The target is a CNA-B domain-containing protein from Bacilli, and the binder is a nanobody.

Target sequence: MNIPENANIKAQSKNGYEQISYKWKENGETIEARWHTRTLGAPEGQGNTFVVEKTIPGTADGQRCSQQILVGEDKWVSKNDWQKAITDRKNGVSTPEQDKMLTDGHWKE

Starting nanobody, numbered sequentially along the chain shown: QVQLVESGGGLVQAGGSLRLSCAASGRTFSILFMGWFRQAPGKEREFVAAIRRSDGSTYYADSVKGRFTISRDNAKNTVYLQMNSLKPEDTAVYYCAALANPSGGSRRLPMYYWGQGTQVTVSS

This is the structural model for those sequences.
Amino acid sequence: MNIPENANIKAQSKNGYEQISYKWKENGETIEARWHTRTLGAPEGQGNTFVVEKTIPGTADGQRCSQQILVGEDKWVSKNDWQKAITDRKNGVSTPEQDKMLTDGHWKE
Amino acid sequence: QVQLVESGGGLVQAGGSLRLSCAASGRTFSILFMGWFRQAPGKEREFVAAIRRSDGSTYYADSVKGRFTISRDNAKNTVYLQMNSLKPEDTAVYYCAALANPSGGSRRLPMYYWGQGTQVTVSS
Repeated sequence: MNIPENANIKAQSKNGYEQISYKWKENGETIEARWHTRTLGAPEGQGNTFVVEKTIPGTADGQRCSQQILVGEDKWVSKNDWQKAITDRKNGVSTPEQDKMLTDGHWKE
Repeated sequence: QVQLVESGGGLVQAGGSLRLSCAASGRTFSILFMGWFRQAPGKEREFVAAIRRSDGSTYYADSVKGRFTISRDNAKNTVYLQMNSLKPEDTAVYYCAALANPSGGSRRLPMYYWGQGTQVTVSS
């Protein structure tokens, strides 16, 4: 995946780390690549990572917008499944598949 | 496959000015943004300024707006950070950074490339 030259950039300082967001549109969908430095509680060896999110717009017939996280070459998981994996790992009950999803979705620079 | 070389750091009195330079080499056509981060002792590296290679749009951290100016010379693949009205709080190692698209492959996202850093010290 390439970031287009016209992507919008936004920088935010967070508690203990920096986050930089690159946003653009593709085929009516909004793509956001979020780069950040080491977060609080992150393993020391993890370093800086990207998380890539796609927002799919809602439809006129009442479907709400939805979000997906990039976890491979053209492989997306729902943000709901992503958030459940984060919660399950925090609670000590994540599956190996959820752990792999979380590893794959944190793209190292 | 981008190399960055900073210059221009040094010691300056509060209220003074410095100009940093960063020259890029290698796959420079793949660069989307160039910019500057800084890291003070005991702190995480923080964003300072960035410039888009394609159209020259600039972005600044709130703490430096109005005092620092980022500019570029695309013919030389070089960006500059003019730092005016310097404060002791600006003391840090300043790192040039470039965000570049990958050359190809199965797991390809844009990558940050970093310079070696240049020390800026602002004395009171």

Every structure, contact and binding outcome described here is computed, not measured in an experiment.

The first step tries R52P, in CDR2 of the binder. The R52P variant, modelled in complex with the target, is seemingly a weaker binder, so the starting design remains the baseline. Arg52 hydrogen-bonds to the backbone of the target's Glu5 and Ala7 and rests against Asn6. The model gives no reliable placement for Pro52, so its new contacts cannot be read. A likely reason for the loss is that proline's side chain has neither charge nor hydrogen-bonding ability, and cannot replace what arginine does here.

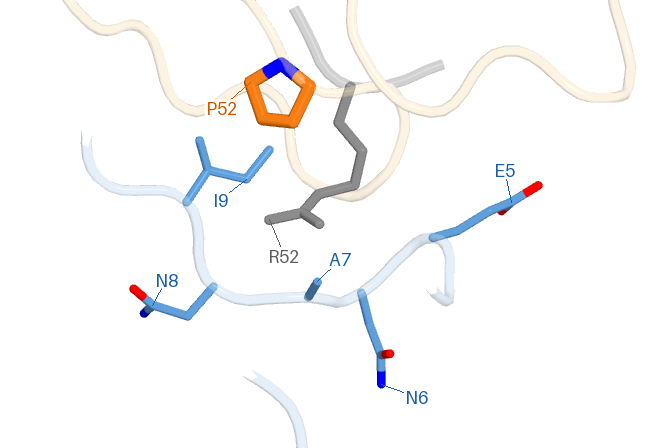
R52P in close-up, with the old side chain in gray, the new one in orange, and target residues including Glu5, Asn6 and Ala7 in blue. In every panel, a dashed line is a polar contact in that particular model; some don't hold up in repeat predictions, and the text doesn't count them.

The second step pairs L99D plus R107G, both in CDR3. Once L99D plus R107G is introduced, the predicted interaction between this binder and the target weakens, and neither edit is kept. In the baseline, Leu99 sits against the target's Tyr22 and Phe50, while Arg107 has no lasting contact. Neither new residue is placed with confidence. An acidic side chain probably suits the Tyr22 and Phe50 surface less well than a greasy one, but the pair does not show how much each edit contributes.

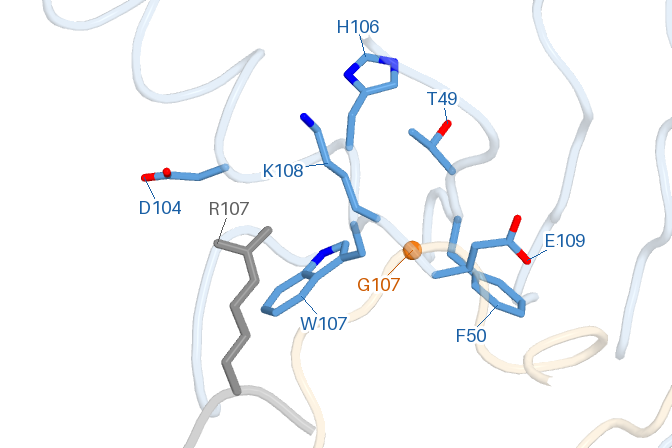
R107G laid onto the earlier design's pose, near the target's Trp107, Lys108 and Glu109.

The next step is G105E plus R108Y, again in CDR3. If G105E plus R108Y goes ahead, the baseline will, by prediction, be outperformed by a wide margin as a binder of the target. Both edits are carried forward. Arg108 offers only a backbone-to-backbone hydrogen bond with the target's Met1. Tyr108 keeps that bond, lies against Met1, Leu70, Glu73 and Trp107, and hydrogen-bonds to the backbone of Asp74. Position 105 has no steady contact before or after. The broad aromatic ring of tyrosine plausibly explains much of the gain, though this step alone cannot separate the two edits.

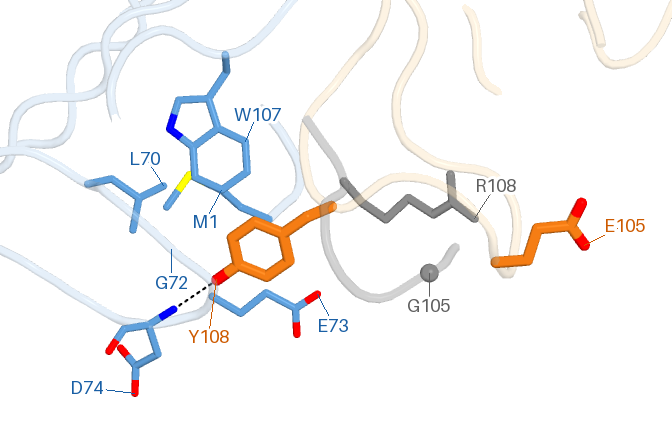
G105E and R108Y, with the target's Met1, Leu70, Glu73, Asp74 and Trp107.

Now F33I plus P110F is tried, one edit in CDR1 and the other in CDR3. The F33I plus P110F variant, modelled in complex with the target, is seemingly a much weaker binder, and the baseline stands. Phe33 touches the target's Ile9 and Tyr22, and Pro110 touches Ile3. The model is unsure where either replacement goes, so the contacts do not explain the fall. Both new residues are nonpolar, so polarity is not an obvious culprit, and the blame cannot be divided between them.

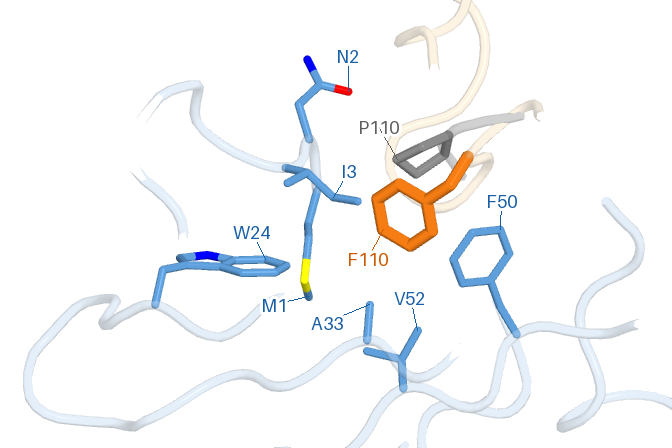
P110F, with the target's Met1, Ile3 and Phe50 among the residues drawn.

This step changes position 33 alone, with F33M. Once F33M is introduced, the predicted interaction between binder and target persists essentially unaltered, and the baseline keeps Phe33. Met33 still meets the target's Ile9 but no longer Tyr22. Around it, Arg52 gains contact with Ile9, Ser54 gains a hydrogen bond to the backbone of Glu5, and the backbone of Phe47 gains one to Glu18. Binder Glu44 loses its contact with Thr37, and Glu46 is no longer a like charge close to Glu18. Methionine is also large and nonpolar, which may be why the exchange costs so little.

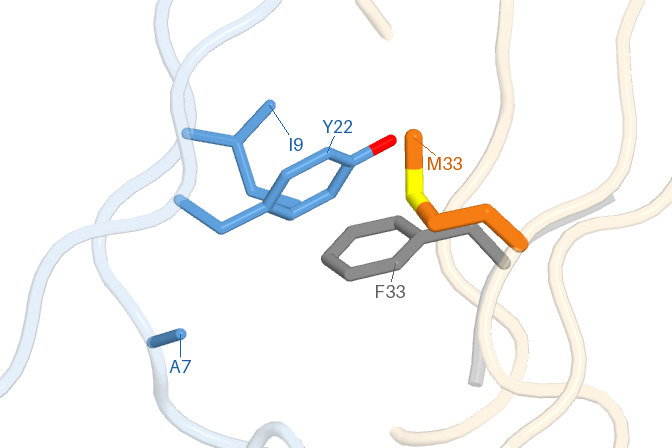
F33M, with the target's Ala7, Ile9 and Tyr22.

Y108R puts arginine back at position 108 while leaving Glu105 in place. If Y108R goes ahead, the baseline is expected to be much the better binder of the target, so Tyr108 stays. Arg108 retains only the backbone bond with the target's Met1. The side-chain contacts with Met1, Leu70, Glu73 and Trp107 disappear, as does the bond to the backbone of Asp74. Neighboring Arg107 forms a salt bridge with Glu73, which evidently does not compensate in the prediction. Because Glu105 is unchanged, this step ties much of the earlier gain to tyrosine's broad contact.

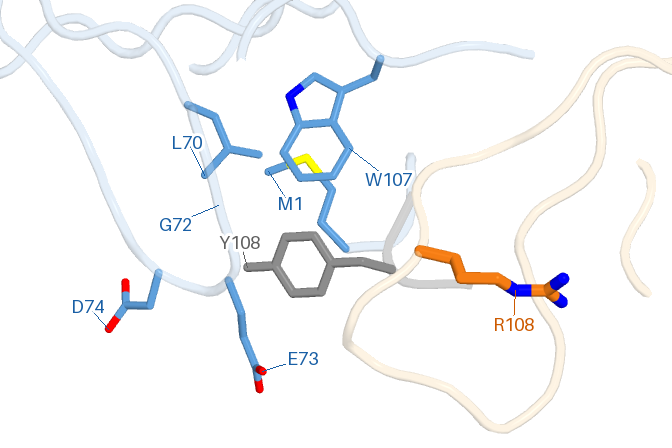
Y108R, with the target's Met1, Leu70, Glu73, Asp74 and Trp107.

Position 33 comes up again with F33Y. The F33Y variant, modelled in complex with the target, is seemingly a far weaker binder, and Phe33 is retained. Tyrosine keeps the aromatic ring and adds a hydroxyl group, yet the model finds no dependable position for it beside the target's Ile9 and Tyr22. The added polarity may be unwelcome at this largely nonpolar contact, but without a trustworthy pose that remains a tentative reading.

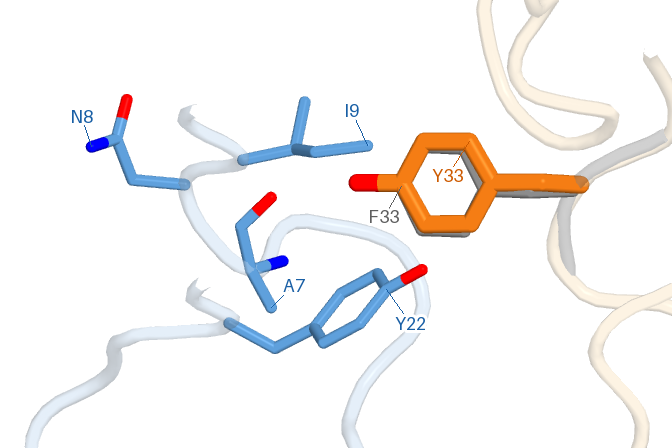
F33Y laid onto the earlier design's pose, near the target's Ile9 and Tyr22.

P102H changes a CDR3 residue at the edge of the contact. Once P102H is introduced, the predicted interaction between binder and target weakens greatly, and the edit is dropped. Pro102 only grazes the target's Met1 and Asn2, and His102 only grazes Asn2. The larger change is at Tyr108, which loses its contacts with Met1 and Glu73 and its hydrogen bond to the backbone of Asp74. A new backbone-to-backbone bond joins Ser106 to Met1. The damage probably comes through Tyr108, since position 102 itself contributes so little.

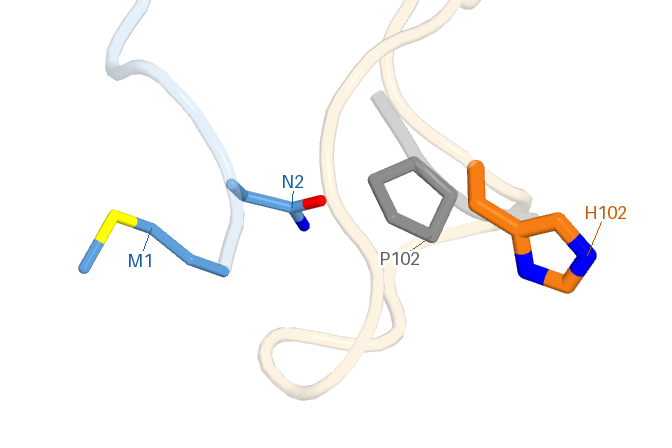
P102H, with the target's Met1 and Asn2.

In CDR2, the edit is Y59L. If Y59L goes ahead, the baseline will, by prediction, be outperformed as a binder of the target, and Leu59 is carried forward. Tyr59 rests against the target's Ile9; Leu59 does the same and also reaches Lys10. The backbone of Phe47 gains a hydrogen bond to Glu18, while Glu44 loses Thr37 and Glu46 no longer sits as a like charge near Glu18. A compact, greasy leucine plausibly suits Ile9 and the carbon chain of Lys10.

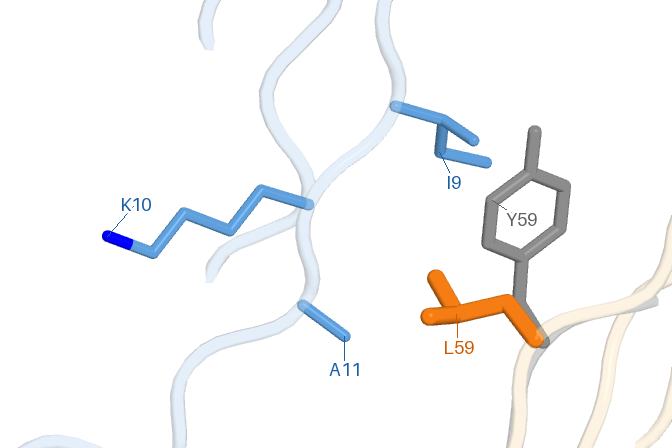
Y59L, with the target's Ile9, Lys10 and Ala11.

F33K brings a positive charge to position 33. The F33K variant, modelled in complex with the target, is seemingly a much weaker binder, so Phe33 stays in the baseline. Phenylalanine's contacts with the target's Ile9 and Tyr22 have no readable replacement, because Lys33 is not placed reliably. A charged side chain is probably a poor substitute for a nonpolar one beside Ile9.

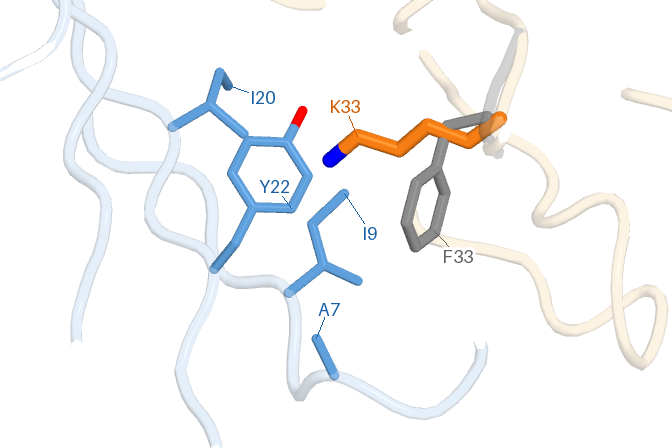
F33K laid onto the earlier design's pose, near the target's Ile9, Ile20 and Tyr22.

S54G trims a small CDR2 side chain. Once S54G is introduced, the predicted interaction between binder and target continues much as before, and the baseline keeps Ser54. Serine rests against the target's Glu5, whereas glycine makes only passing contact with it. Since so little changes when the side chain is removed, Ser54 probably contributes little here.

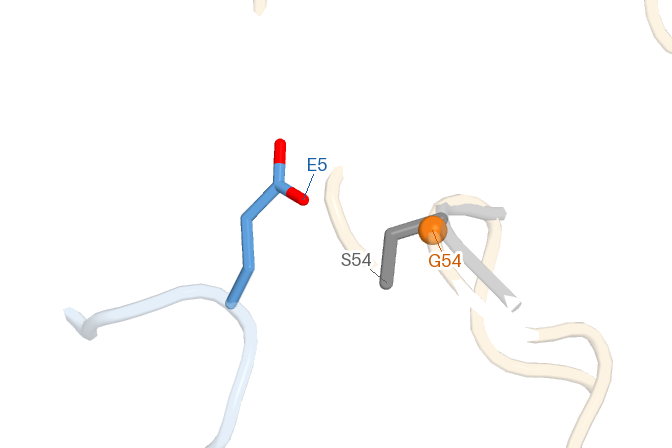
S54G, with the target's Glu5.

Y108R returns, this time in a baseline that carries Leu59. If Y108R goes ahead, the baseline is expected to be the better binder of the target, and Tyr108 stays. Arg108 keeps the backbone bond to Met1 and forms a salt bridge with the target's Glu73. It gives up tyrosine's contacts with Met1 and Trp107 and its bond to the backbone of Asp74. One favorable charge pair seemingly does not repay the loss of tyrosine's wider contact.

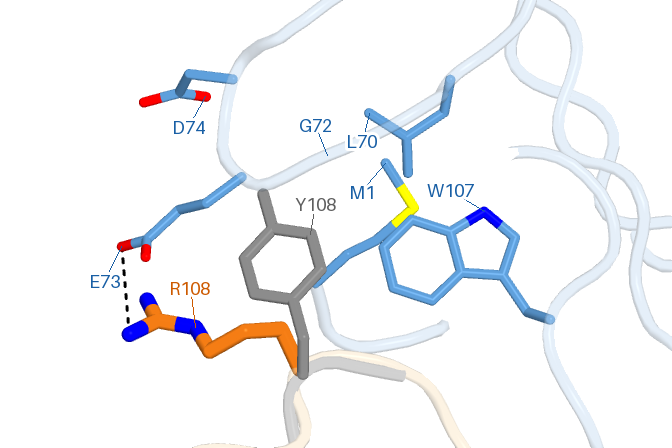
Y108R in the Leu59 background, with the target's Met1, Glu73, Asp74 and Trp107.

Two neighbors in CDR1 change together in L32E plus F33V. The L32E plus F33V variant, modelled in complex with the target, is seemingly a far weaker binder, and neither edit is kept. Leu32 sits against the target's Ile3 and Glu5, and Phe33 against Ile9 and Tyr22. Neither replacement has a pose worth reading. Glutamate would bring a negative charge near the target's own Glu5, a plausible source of trouble, but the share due to F33V is unknown.

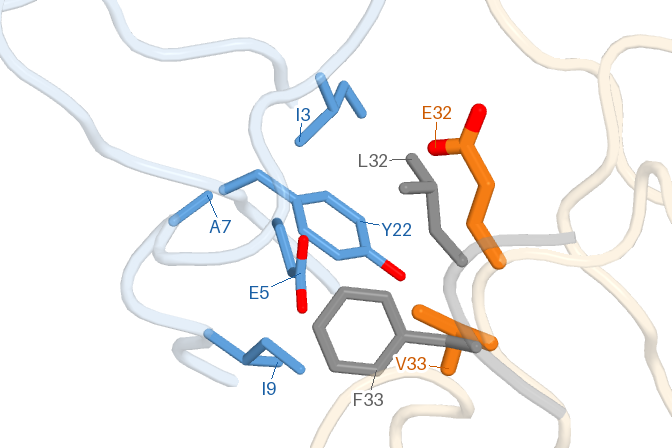
L32E and F33V, with the target's Ile3, Glu5, Ile9 and Tyr22.

The CDR3 pair N101D plus R107W follows. Once N101D plus R107W is introduced, the predicted interaction between binder and target weakens greatly, and the baseline is unchanged. Asn101 touches the target's Asn2 and hydrogen-bonds to the backbone of Ile3. Arg107, in this baseline, hydrogen-bonds to the backbone of Lys108 and Glu109. Neither new side chain is modelled with confidence. Disturbing these polar contacts may be what hurts, but the pair does not reveal which position matters more.

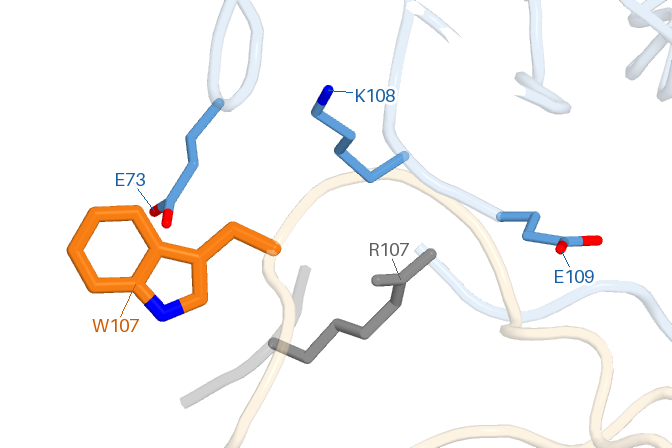
R107W laid onto the earlier design's pose, near the target's Glu73, Lys108 and Glu109.

F33D places an acid at position 33. If F33D goes ahead, the baseline is expected to be the better binder of the target, and Phe33 remains. Asp33 forms a hydrogen bond to the target's Tyr22 but loses contact with Ile9. Elsewhere, Tyr108 gains Leu70 and Tyr112 loses Glu109. The new bond apparently does not make up for replacing a large nonpolar side chain with a small charged one.

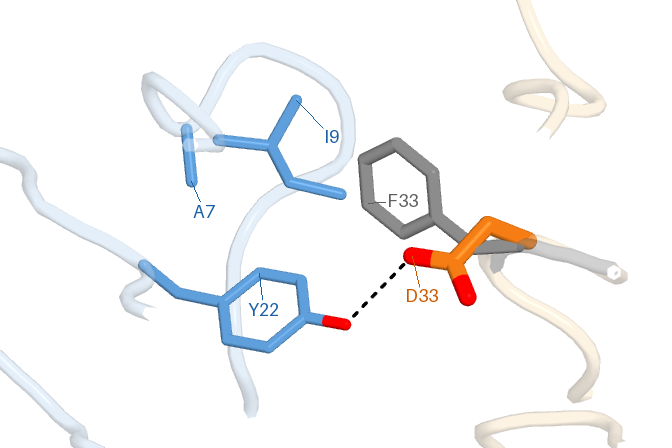
F33D, with the target's Ala7, Ile9 and Tyr22.

L99W plus Y112I alters two CDR3 residues that share a patch of the target. The L99W plus Y112I variant, modelled in complex with the target, is seemingly a much weaker binder, so both original residues stay. Trp99 still touches Tyr22 and adds a hydrogen bond to it, but loses Phe50. Ile112 keeps Trp35 and Phe50 but loses Tyr112's hydrogen bond to Tyr22 and its contact with Glu109. Farther away, Leu59 loses Ile9, and Tyr108 loses its backbone bond to Met1 and its contact with Glu73. Asn101, Arg107 and Leu109 pick up contacts with Ile3, Met1 and Phe50 respectively. Isoleucine's side chain cannot hydrogen-bond, which may account for part of the fall; the rest cannot be assigned.

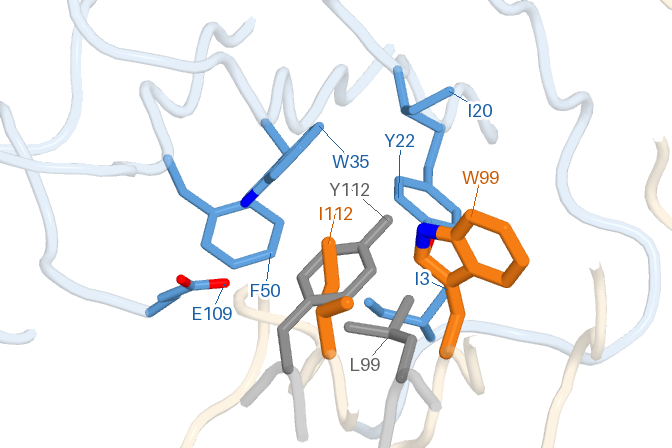
L99W and Y112I, with the target's Tyr22, Trp35, Phe50 and Glu109.

L109I swaps one nonpolar CDR3 side chain for another. Once L109I is introduced, the predicted interaction between binder and target strengthens, and Ile109 joins the baseline. Leu109 touches the target's Met1, Val52 and Trp107; Ile109 keeps Met1 and Trp107 and exchanges Val52 for Phe50. Glu44 regains Thr37, Tyr108 gains Leu70 and Pro110 gains Met1, while the Phe47 backbone bond to Glu18 and the Tyr112 contact with Glu109 are lost. The two side chains are so alike in size and polarity that the contacts only partly explain the gain.

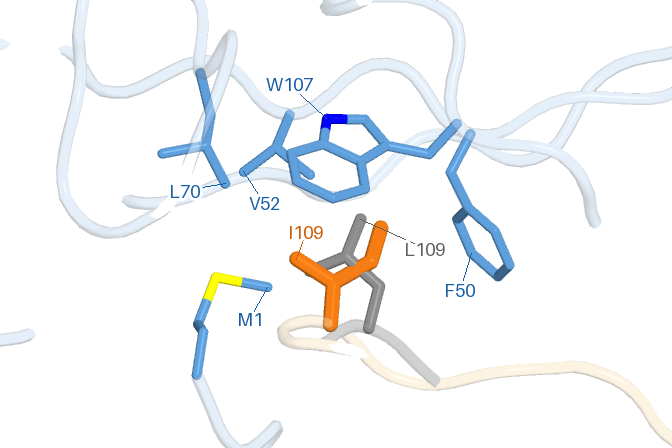
L109I, with the target's Met1, Phe50, Val52 and Trp107.

N101Y tests a larger side chain in CDR3. If N101Y goes ahead, the baseline is expected to be by far the better binder of the target, and Asn101 stays. Asparagine touches the target's Asn2 and hydrogen-bonds to the backbone of Ile3. Tyr101 has no trustworthy placement. Its much greater bulk may not fit where asparagine does.

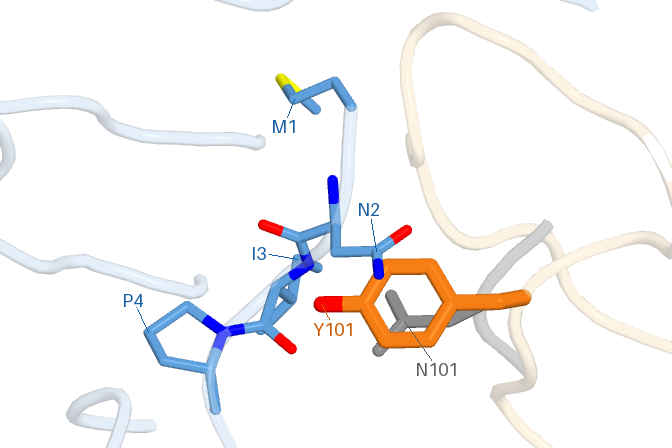
N101Y laid onto the earlier design's pose, near the target's Met1, Asn2 and Ile3.

F33Q plus R52M combines a CDR1 edit with a CDR2 edit. The F33Q plus R52M variant, modelled in complex with the target, is seemingly a far weaker binder, and neither edit is adopted. Gln33 touches Tyr22 and hydrogen-bonds to it, but loses Ile9. Met52 meets Ile9 but gives up arginine's bonds to the backbone of Glu5 and Ala7 and its contact with Asn6. Ser54 gains a bond to the backbone of Glu5, whereas Glu44 loses Thr37, Arg107 its bond to the backbone of Glu109, and Tyr108 its bond to the backbone of Asp74. Methionine cannot replace arginine's hydrogen bonds, a likely part of the cost, though the two edits are not separated.

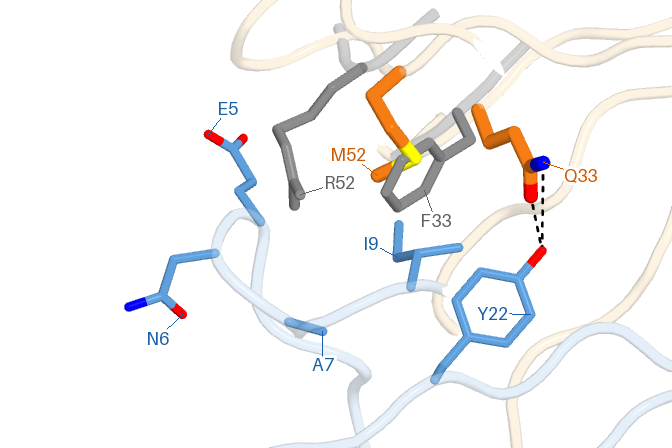
F33Q and R52M, with the target's Glu5, Ala7, Ile9 and Tyr22.

The overall best design is therefore the baseline reached with L109I. It carries G105E, R108Y, Y59L and L109I, and is predicted to bind far better than the starting nanobody.

Final sequence: QVQLVESGGGLVQAGGSLRLSCAASGRTFSILFMGWFRQAPGKEREFVAAIRRSDGSTLYADSVKGRFTISRDNAKNTVYLQMNSLKPEDTAVYYCAALANPSGESRYIPMYYWGQGTQVTVSS

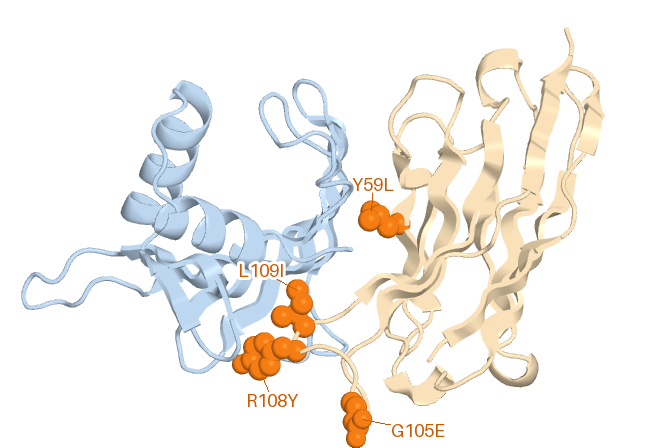
The whole final complex, with the target in pale blue, the binder in pale orange, and the side chains that differ from the start as orange spheres.

What this target wants, as far as the predictions show, is a mostly nonpolar surface with a few well-kept hydrogen bonds. They favor tyrosine at binder position 108, where it covers Met1, Leu70, Glu73 and Trp107 and bonds to the backbone of Asp74; arginine there does worse in both backgrounds. They favor leucine at 59, against Ile9 and Lys10, and isoleucine at 109, against Met1, Phe50 and Trp107. The separate effect of glutamate at 105 is untested.

Position 33 calls for a large nonpolar side chain against Ile9. Phenylalanine and methionine are predicted to serve about equally well, while tyrosine, lysine and aspartate each do worse alone. Isoleucine, valine and glutamine appear only in losing pairs, so their own effects remain open.

The predictions also favor keeping Arg52 for its bonds to the backbone of Glu5 and Ala7, and Asn101 for its bond to the backbone of Ile3. Proline at 52 and tyrosine at 101 each lose ground alone. Pro102 is best left in place despite its slight contact, whereas Ser54 tolerates glycine. Leu32, Leu99, Arg107, Pro110 and Tyr112 change only in losing pairs, so keeping them is the cautious choice, not a proven need.

The main things to avoid are polar or charged groups beside Ile9 at position 33, and trading the broad contact of Tyr108 for a single salt bridge with Glu73.